Engineer: The target is a phage-related baseplate assembly protein from Xanthomonas: MLVTVQSRKGDGTAPQELLDEVAAVLTDADVRPLTDEVAVQSAQIVPYAIRGRVYTYAGPDSAVVMREALRSLQAYLDEAHRIGRDVPESAIKAKLFADGVQRVELESPAVDIRISRTQAAYCTAIDIVHAGIDE

The starting minibinder is: SEYEALARKKALRILGLPENQEFTPSVIEEFKKYVEKNKKNPEKRKKLLRLFRVMKFIYEDPEYKELYDRISEAEKIAKSDD

The predicted pose of the binder on its target:
């Protein structure tokens, strides 16, 4: 049985110390063992960066709109930092579409981030600019 | 995640509780009782400390603060000589 571990710290890479502790817990024979054989590994981290532009409708509150768009995106990225969770380009766009956003132009990622059951995606940078007002 | 579910099942098995039951604060209170009964056995103490270190990694998150704090209390009991 192959067990994949994601750390809650950093980019999610599990240090060897954590892997050893998990393996020891799972293979302890003094209490009825969970399985006969266990191999334990760190999640493989797939880094990506977000770059793009957001356009807002005319109005006095564009700074508030941008702040909410970025808050919404960050919440999604934190939730998506999990083993086996794809990061579709369309989901990133959707999270940037806060009230008051007219258009989103996403330059990166250009394709979906496809994640296996032994991997987790990690966003290393967000470069989203308020490119102006559009109608 | 997969390893978190396996570690929880192991913990519940140690207590003789249903392995599919939710891992609640009351489960940790049962662990404290188990620790008090078993910490004088050096091998059980070592294994309990290892288990609590893994459980702390699982629950080291503000969302799980109550569980984390109770696991830390159980760990302190396991380290204590009385």
């Amino acid at each position: 049985m192959l067990v994949t571990v994601q750390s809650r710290k950093g980019d999610g890479t599990a240090p060897q110390e954590l892997l050893d502790e998990v393996a020891a817990v799972l293979t302890d024979a003094d209490v009825r063992p969970l399985t006969d054989e266990v191999a334990v590994q760190s999640a493989q981290i797939v880094p990506y960066a977000i770059r793009g532009r957001v356009y807002t409708y005319a109005g006095p509150d564009s700074a508030v709109v941008m702040r909410e768009a970025l808050r919404s995106l960050q919440a999604y990225l934190d939730e998506a930092h999990r083993i086996g969770r794809d990061v579709p380009e369309s989901a990133i766009k959707a999270k940037l579409f806060a009230d008051g956003v007219q258009r989103v132009e996403l330059e990166s990622p250009a394709v979906d981030i496809r994640i296996s059951r032994t991997q987790a995606a990690y966003c290393t940078a967000i470069d989203i600019v308020h490119a102006g007002i559009d109608e | 995640s997969e390893y978190e579910a396996l570690a929880r099942k192991k913990a519940l098995r140690i207590l003789g509780l249903p392995e599919n039951q939710e891992f609640t604060p009351s489960v940790i209170e049962e662990f404290k009782k188990y620790v008090e009964k078993n910490k004088k056995n050096p091998e059980k103490r070592k294994k309990l400390l290892r288990l609590f270190r893994v459980m702390k990694f699982i629950y080291e998150d503000p969302e799980y603060k109550e569980l984390y704090d109770r696991i830390s209390e159980a760990e302190k009991i396991a380290k204590s000589d009385d």

Where do they meet?

Analyst: Binder helices 1 and 3 cover the target's helix from L18 to L26, its strand from M1 to V5, and loops carrying R8, K9 and D28 through L34. All structures and binding effects here are computational estimates, pending confirmation by experiment.

Engineer: One variant combines N20D, F31L, M55L and F57H. Of these binder residues, only F57, in helix 3, has a steady contact, with target L18. What happens?

Analyst: Computed binding goes up, making this the running best. H57 still meets L18, the others remain out of contact, and binder R50 loses its salt bridge to target E21. These contacts don't explain the gain, and no single substitution can take credit.

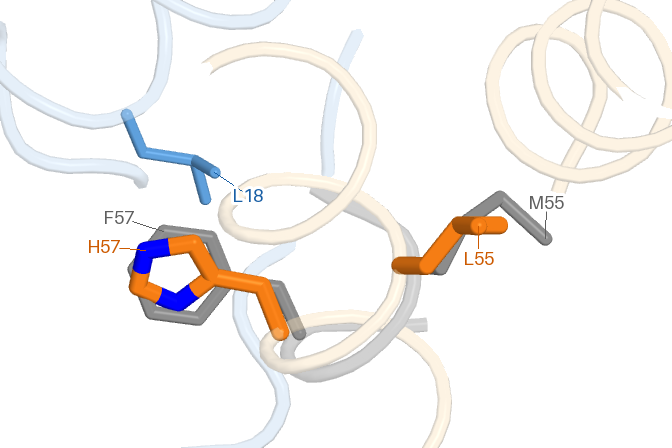
F57H and M55L with target L18, showing old side chains in gray, new ones in orange and target residues in blue. The close-ups each come from a single predicted structure, whose polar contacts are dashed; the text follows the consensus of the predictions, so the two can differ.

Engineer: What about K10Y, L51K, R53Y and H57V? Binder K10 touches target V25 and hydrogen-bonds to D28's backbone, L51 grazes V25, R53 pairs with E21, and H57 meets L18.

Analyst: The set is predicted to be strongly deleterious, with no reliable placement on the target. Losing two positive side chains near acidic target residues may contribute.

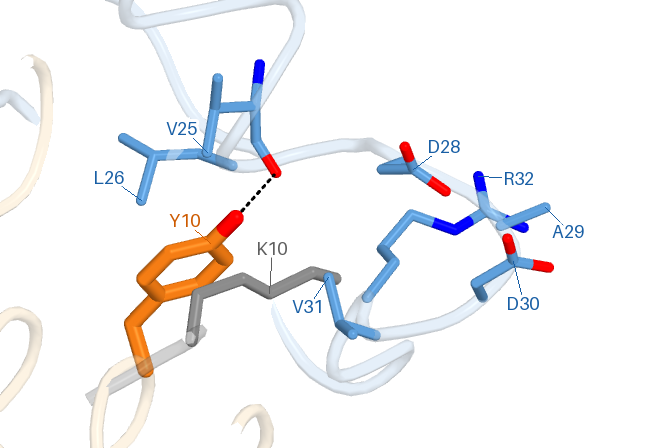
K10Y near target V25, D28 and V31.

Engineer: Binder V54, in helix 3, rests against target E21, V22 and V25. How does V54E fare?

Analyst: Computed binding falls sharply, and the complex becomes uncertain. A carboxylate would probably be costly to bury against valines, especially beside the target's negative E21.

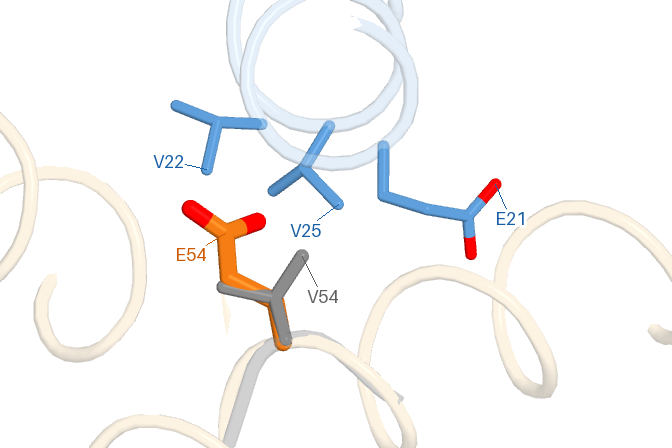
V54E, overlaid on the earlier pose, with target E21, V22 and V25.

Engineer: In helix 1, binder Y3 lies against target V5 and V22. What does Y3N do?

Analyst: It is expected to reduce affinity greatly, leaving no dependable pose. Asparagine may be too short to cover those valines.

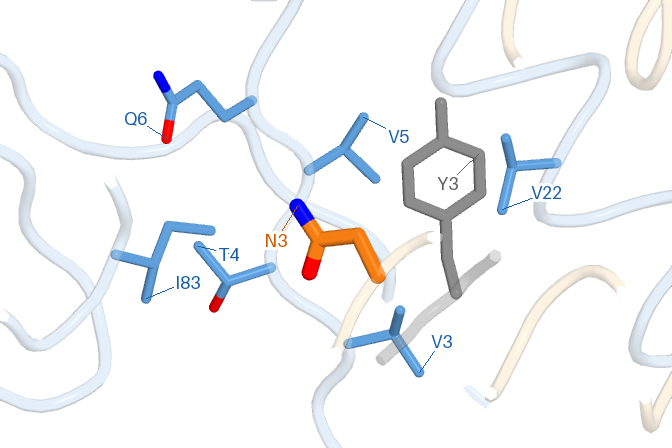
Y3N, overlaid on the earlier pose, with target V3, V5 and V22.

Engineer: And V54H, replacing the valine that meets target E21, V22 and V25?

Analyst: Computed binding drops steeply, and the binder's position is unresolved. A polar ring likely fits poorly where a compact hydrocarbon sits.

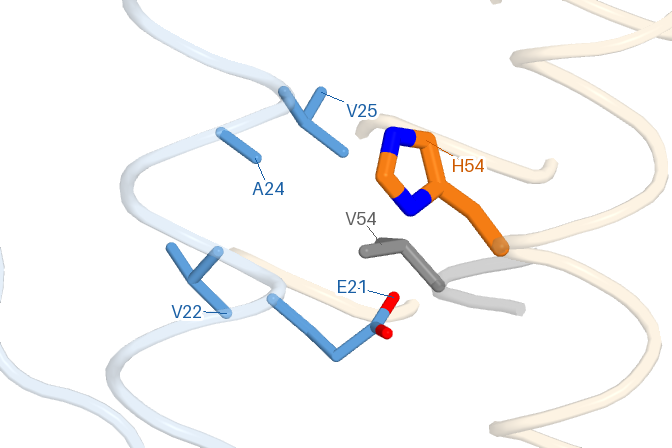
V54H beside target E21, V22 and V25.

Engineer: Take A7E, R13K, I14V and L51F together. Binder A7 brushes target L26, I14 touches V31, and L51 grazes V25. R13 contacts V31, R32 and L34, hydrogen-bonding to R32's backbone.

Analyst: They are predicted to be highly deleterious, without a credible complex. Lysine may not reproduce arginine's hydrogen bonding, though any of the four could be responsible.

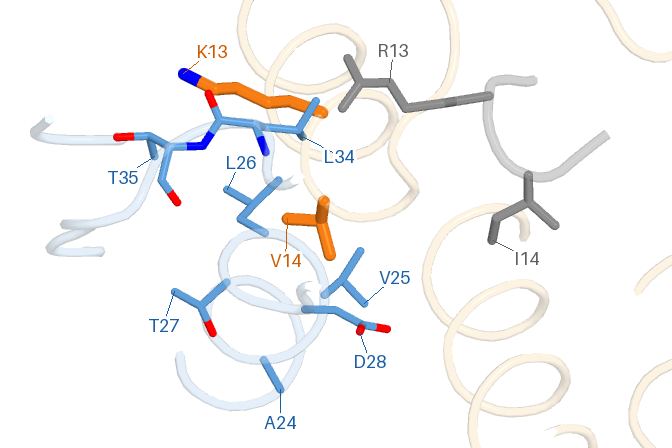
R13K and I14V, overlaid on the earlier pose, near target L26, D28 and L34.

Engineer: How about E4D, R13Y, R50Y and E60Y? Binder E4 skims target R8, R13 holds the loop around R32, R50 lies against A24 and V25, and E60 salt-bridges K9.

Analyst: A large reduction in affinity is expected, and no clear pose emerges. Tyrosines may be poor replacements for these flexible, charged residues, but their effects can't be separated.

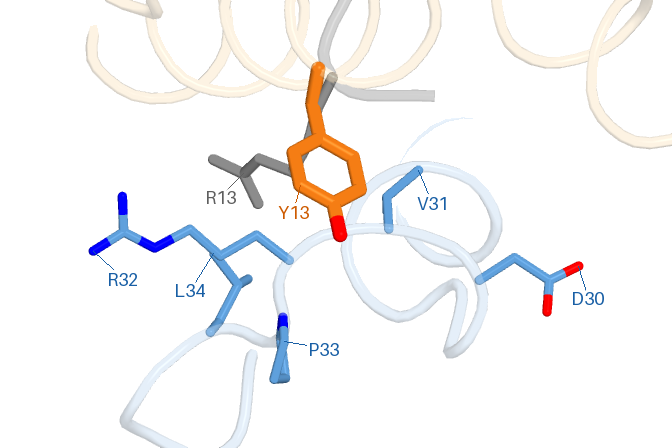
R13Y by target V31, R32 and L34.

Engineer: Binder L6, in helix 1, nestles among target M1, L26 and L34. What follows from L6E?

Analyst: Computed binding goes down, and the docking is uncertain. That greasy patch presumably offers little to compensate for burying a charge.

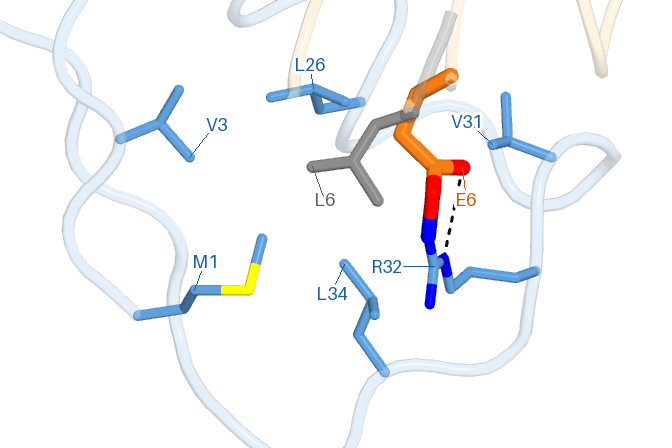
L6E among target M1, L26 and L34.

Engineer: Suppose L6S comes with V54I, changing both that leucine and the valine against target V22 and V25?

Analyst: The pair is predicted to be very deleterious, with no settled binding mode. Serine would give up hydrophobic surface and isoleucine might crowd the target helix, but neither is tested alone.

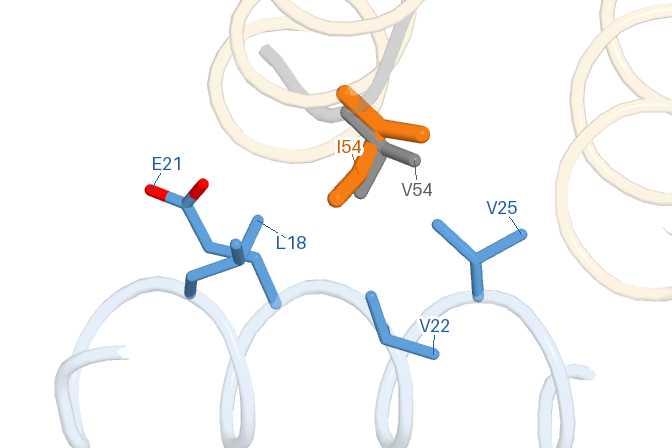
V54I near target L18, E21, V22 and V25.

Engineer: What of K10F alone? That helix 1 lysine touches target V25 and D28 and bonds to D28's backbone.

Analyst: It is expected to reduce affinity, and no trustworthy pose remains. Phenylalanine can neither donate a side-chain hydrogen bond nor complement the acidic loop, which may explain the loss.

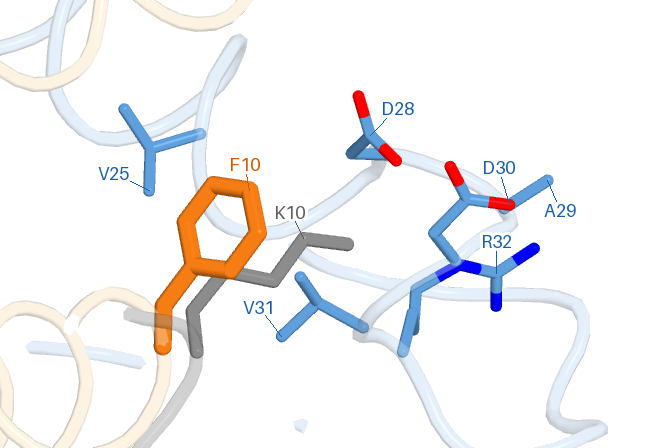
K10F near target V25, D28 and D30.

Engineer: And V54Y, where the valine faces target E21, V22 and V25?

Analyst: Computed binding goes far down, with the arrangement left in doubt. Tyrosine is probably too bulky. Together with glutamate and histidine, it suggests a tight, nonpolar space.

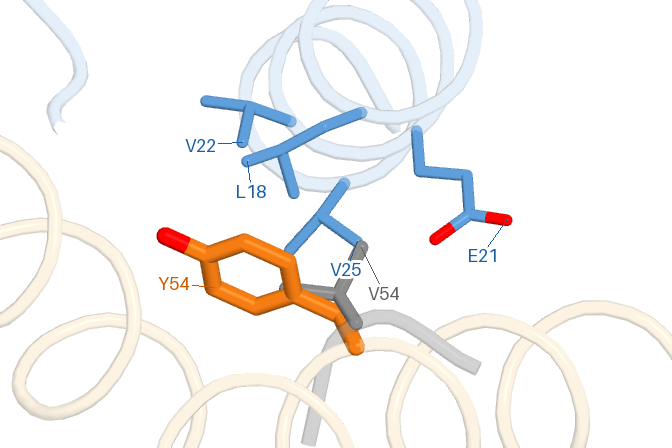
V54Y beside target E21, V22 and V25.

Engineer: How does Y3E do, replacing the tyrosine on target V5 and V22?

Analyst: It is expected to enhance affinity greatly and becomes the running best. Binder E3 keeps those contacts and adds target V3. Elsewhere, binder E19 pairs with target R32, R50 regains E21, and E60 forms a backbone hydrogen bond with R8. Glutamate reaches further than asparagine, so its methylenes may cover the valines while its charge stays solvated, letting the whole binder seat better.

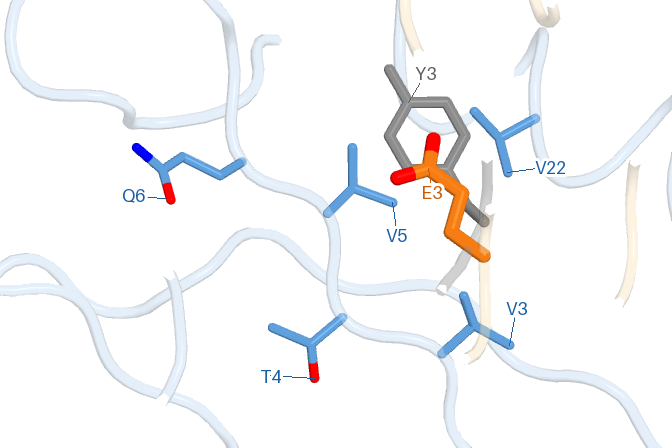
Y3E with target V3, V5 and V22.

Engineer: Binder Q21 sits in a loop with no steady target contact. Does Q21R matter?

Analyst: It is predicted to be deleterious. The arginine makes no lasting contact either, while binder K10 loses its contact with target L34 and E19 its salt bridge to R32. The effect seems indirect, and its cause is unclear.

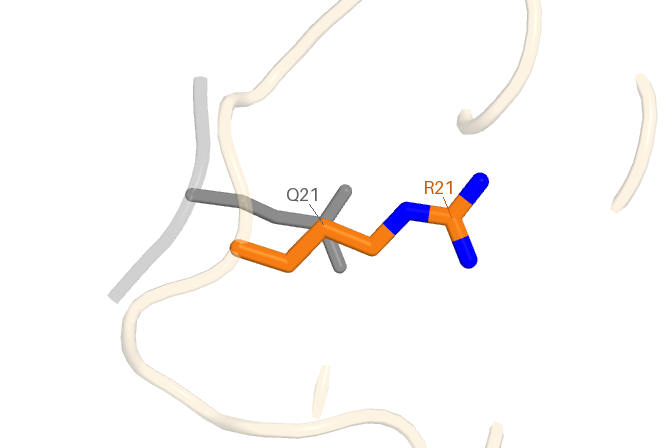
Q21R, with no target residue near enough to be drawn.

Engineer: Consider L51E with D61E. Binder L51 grazes target V25, and loop residue D61 salt-bridges R8.

Analyst: Computed binding declines heavily, and the pose is unreliable. A charge near V25 could be unfavorable, or the longer acid could misalign the bridge.

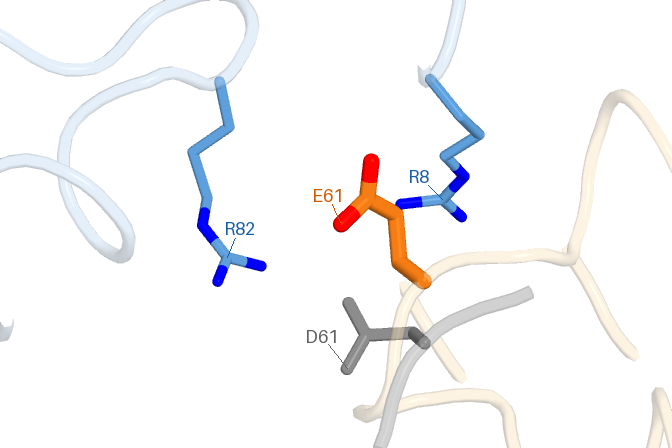
D61E, overlaid on the earlier pose, with target R8 and R82.

Engineer: What about R13W and H57M? Binder R13 now bonds to the backbone of target R32 and P33, despite R32's like charge. H57 touches L18 and has a backbone hydrogen bond with R8.

Analyst: This variant is expected to reduce affinity markedly, and it lacks a convincing placement. Tryptophan may be unable to match arginine's hydrogen bonds, though methionine could share the blame.

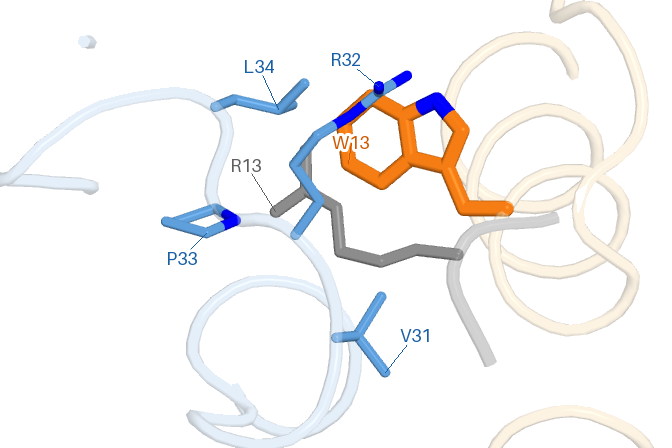
R13W beside target V31, R32, P33 and L34.

Engineer: And R13Q with L51D, changing that same arginine and the leucine skimming target V25?

Analyst: They are predicted to be severely deleterious, with no well-defined complex. Removing the repulsion from target R32 seems insufficient, perhaps because glutamine has less reach or aspartate sits badly near V25.

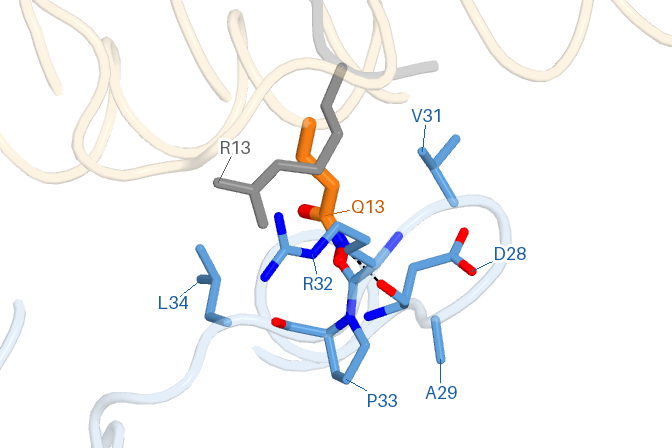
R13Q near target V31, R32 and P33.

Engineer: Take R50F, L51Y, V54A and Y59S, all in helix 3. Binder R50 bridges to target E21 and touches A24 and V25, V54 meets E21, V22 and V25, and L51 and Y59 graze V25 and R8 respectively.

Analyst: Computed binding plunges, leaving the docking undetermined. Removing a salt bridge while shrinking the central valine plausibly undermines this helix's hold.

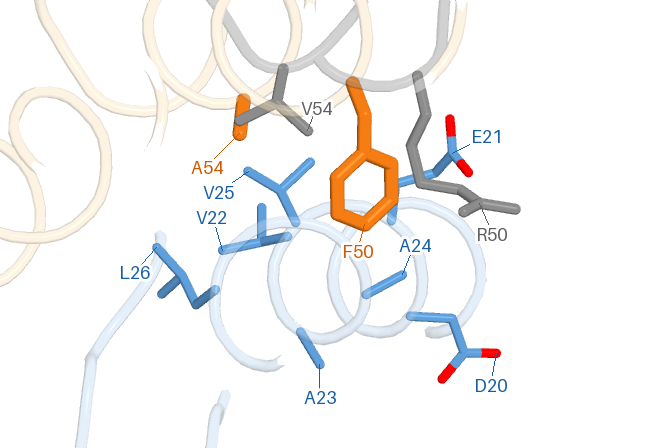
R50F and V54A, overlaid on the earlier pose, with target E21, V22, A24 and V25.

Engineer: What happens when A7I accompanies Q21R? Binder A7, in helix 1, only brushes target L26, and Q21 has no steady partner.

Analyst: The pair is predicted to be beneficial and becomes the running best. I7 presses against target V25 and L26, while binder R21 stays out of contact. Binder E4 gains a salt bridge to target R8, and K10 gains contact with V25. R13 loses its packing against R32 and its bond to P33, and E60 its bond to R8. Since Q21R alone lowers computed binding, isoleucine filling spare hydrophobic space is the likely source of the gain.

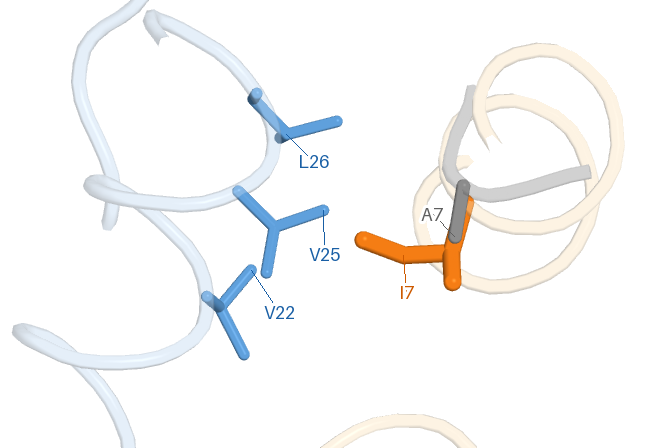
A7I with target V22, V25 and L26.

Engineer: Which design is best overall?

Analyst: That one, carrying Y3E, A7I, N20D, Q21R, F31L, M55L and F57H. Its predicted binding is far better than the start's, with a confidently modelled interface: SEEEALIRKKALRILGLPEDREFTPSVIEELKKYVEKNKKNPEKRKKLLRLFRVLKHIYEDPEYKELYDRISEAEKIAKSDD

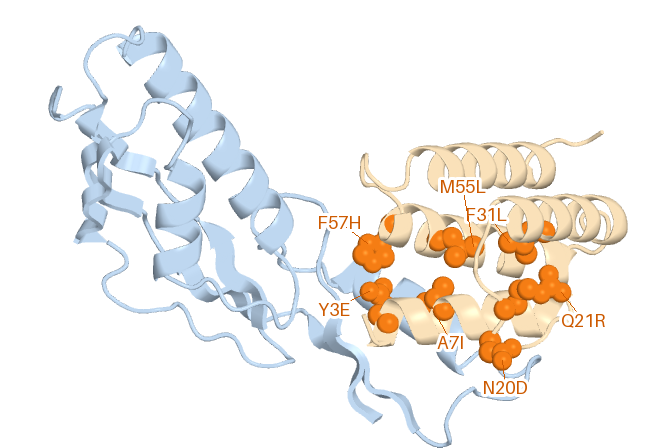
The final complex, with the target pale blue, the binder pale orange and side chains that differ from the start as orange spheres.

Engineer: So what does this target want?

Analyst: The predictions favor aliphatic side chains over the target's M1, V22, V25 and L26: leucine at binder position 6, isoleucine at 7 and compact valine at 54. At position 3 they prefer glutamate to tyrosine, and both to asparagine.

Around that core, the favored design keeps binder K10 against target V25 and V31, and R13 bonded to R32's backbone, although R13 is only ever changed alongside other residues. Complementary charges line the rim: binder K47 with target D28 and D30, R50 and R53 with E21, E4 and D61 with R8, and E63 with R82.

The predictions argue against acids at binder positions 6 and 54, rings at 10 and 54, and Q21R on its own.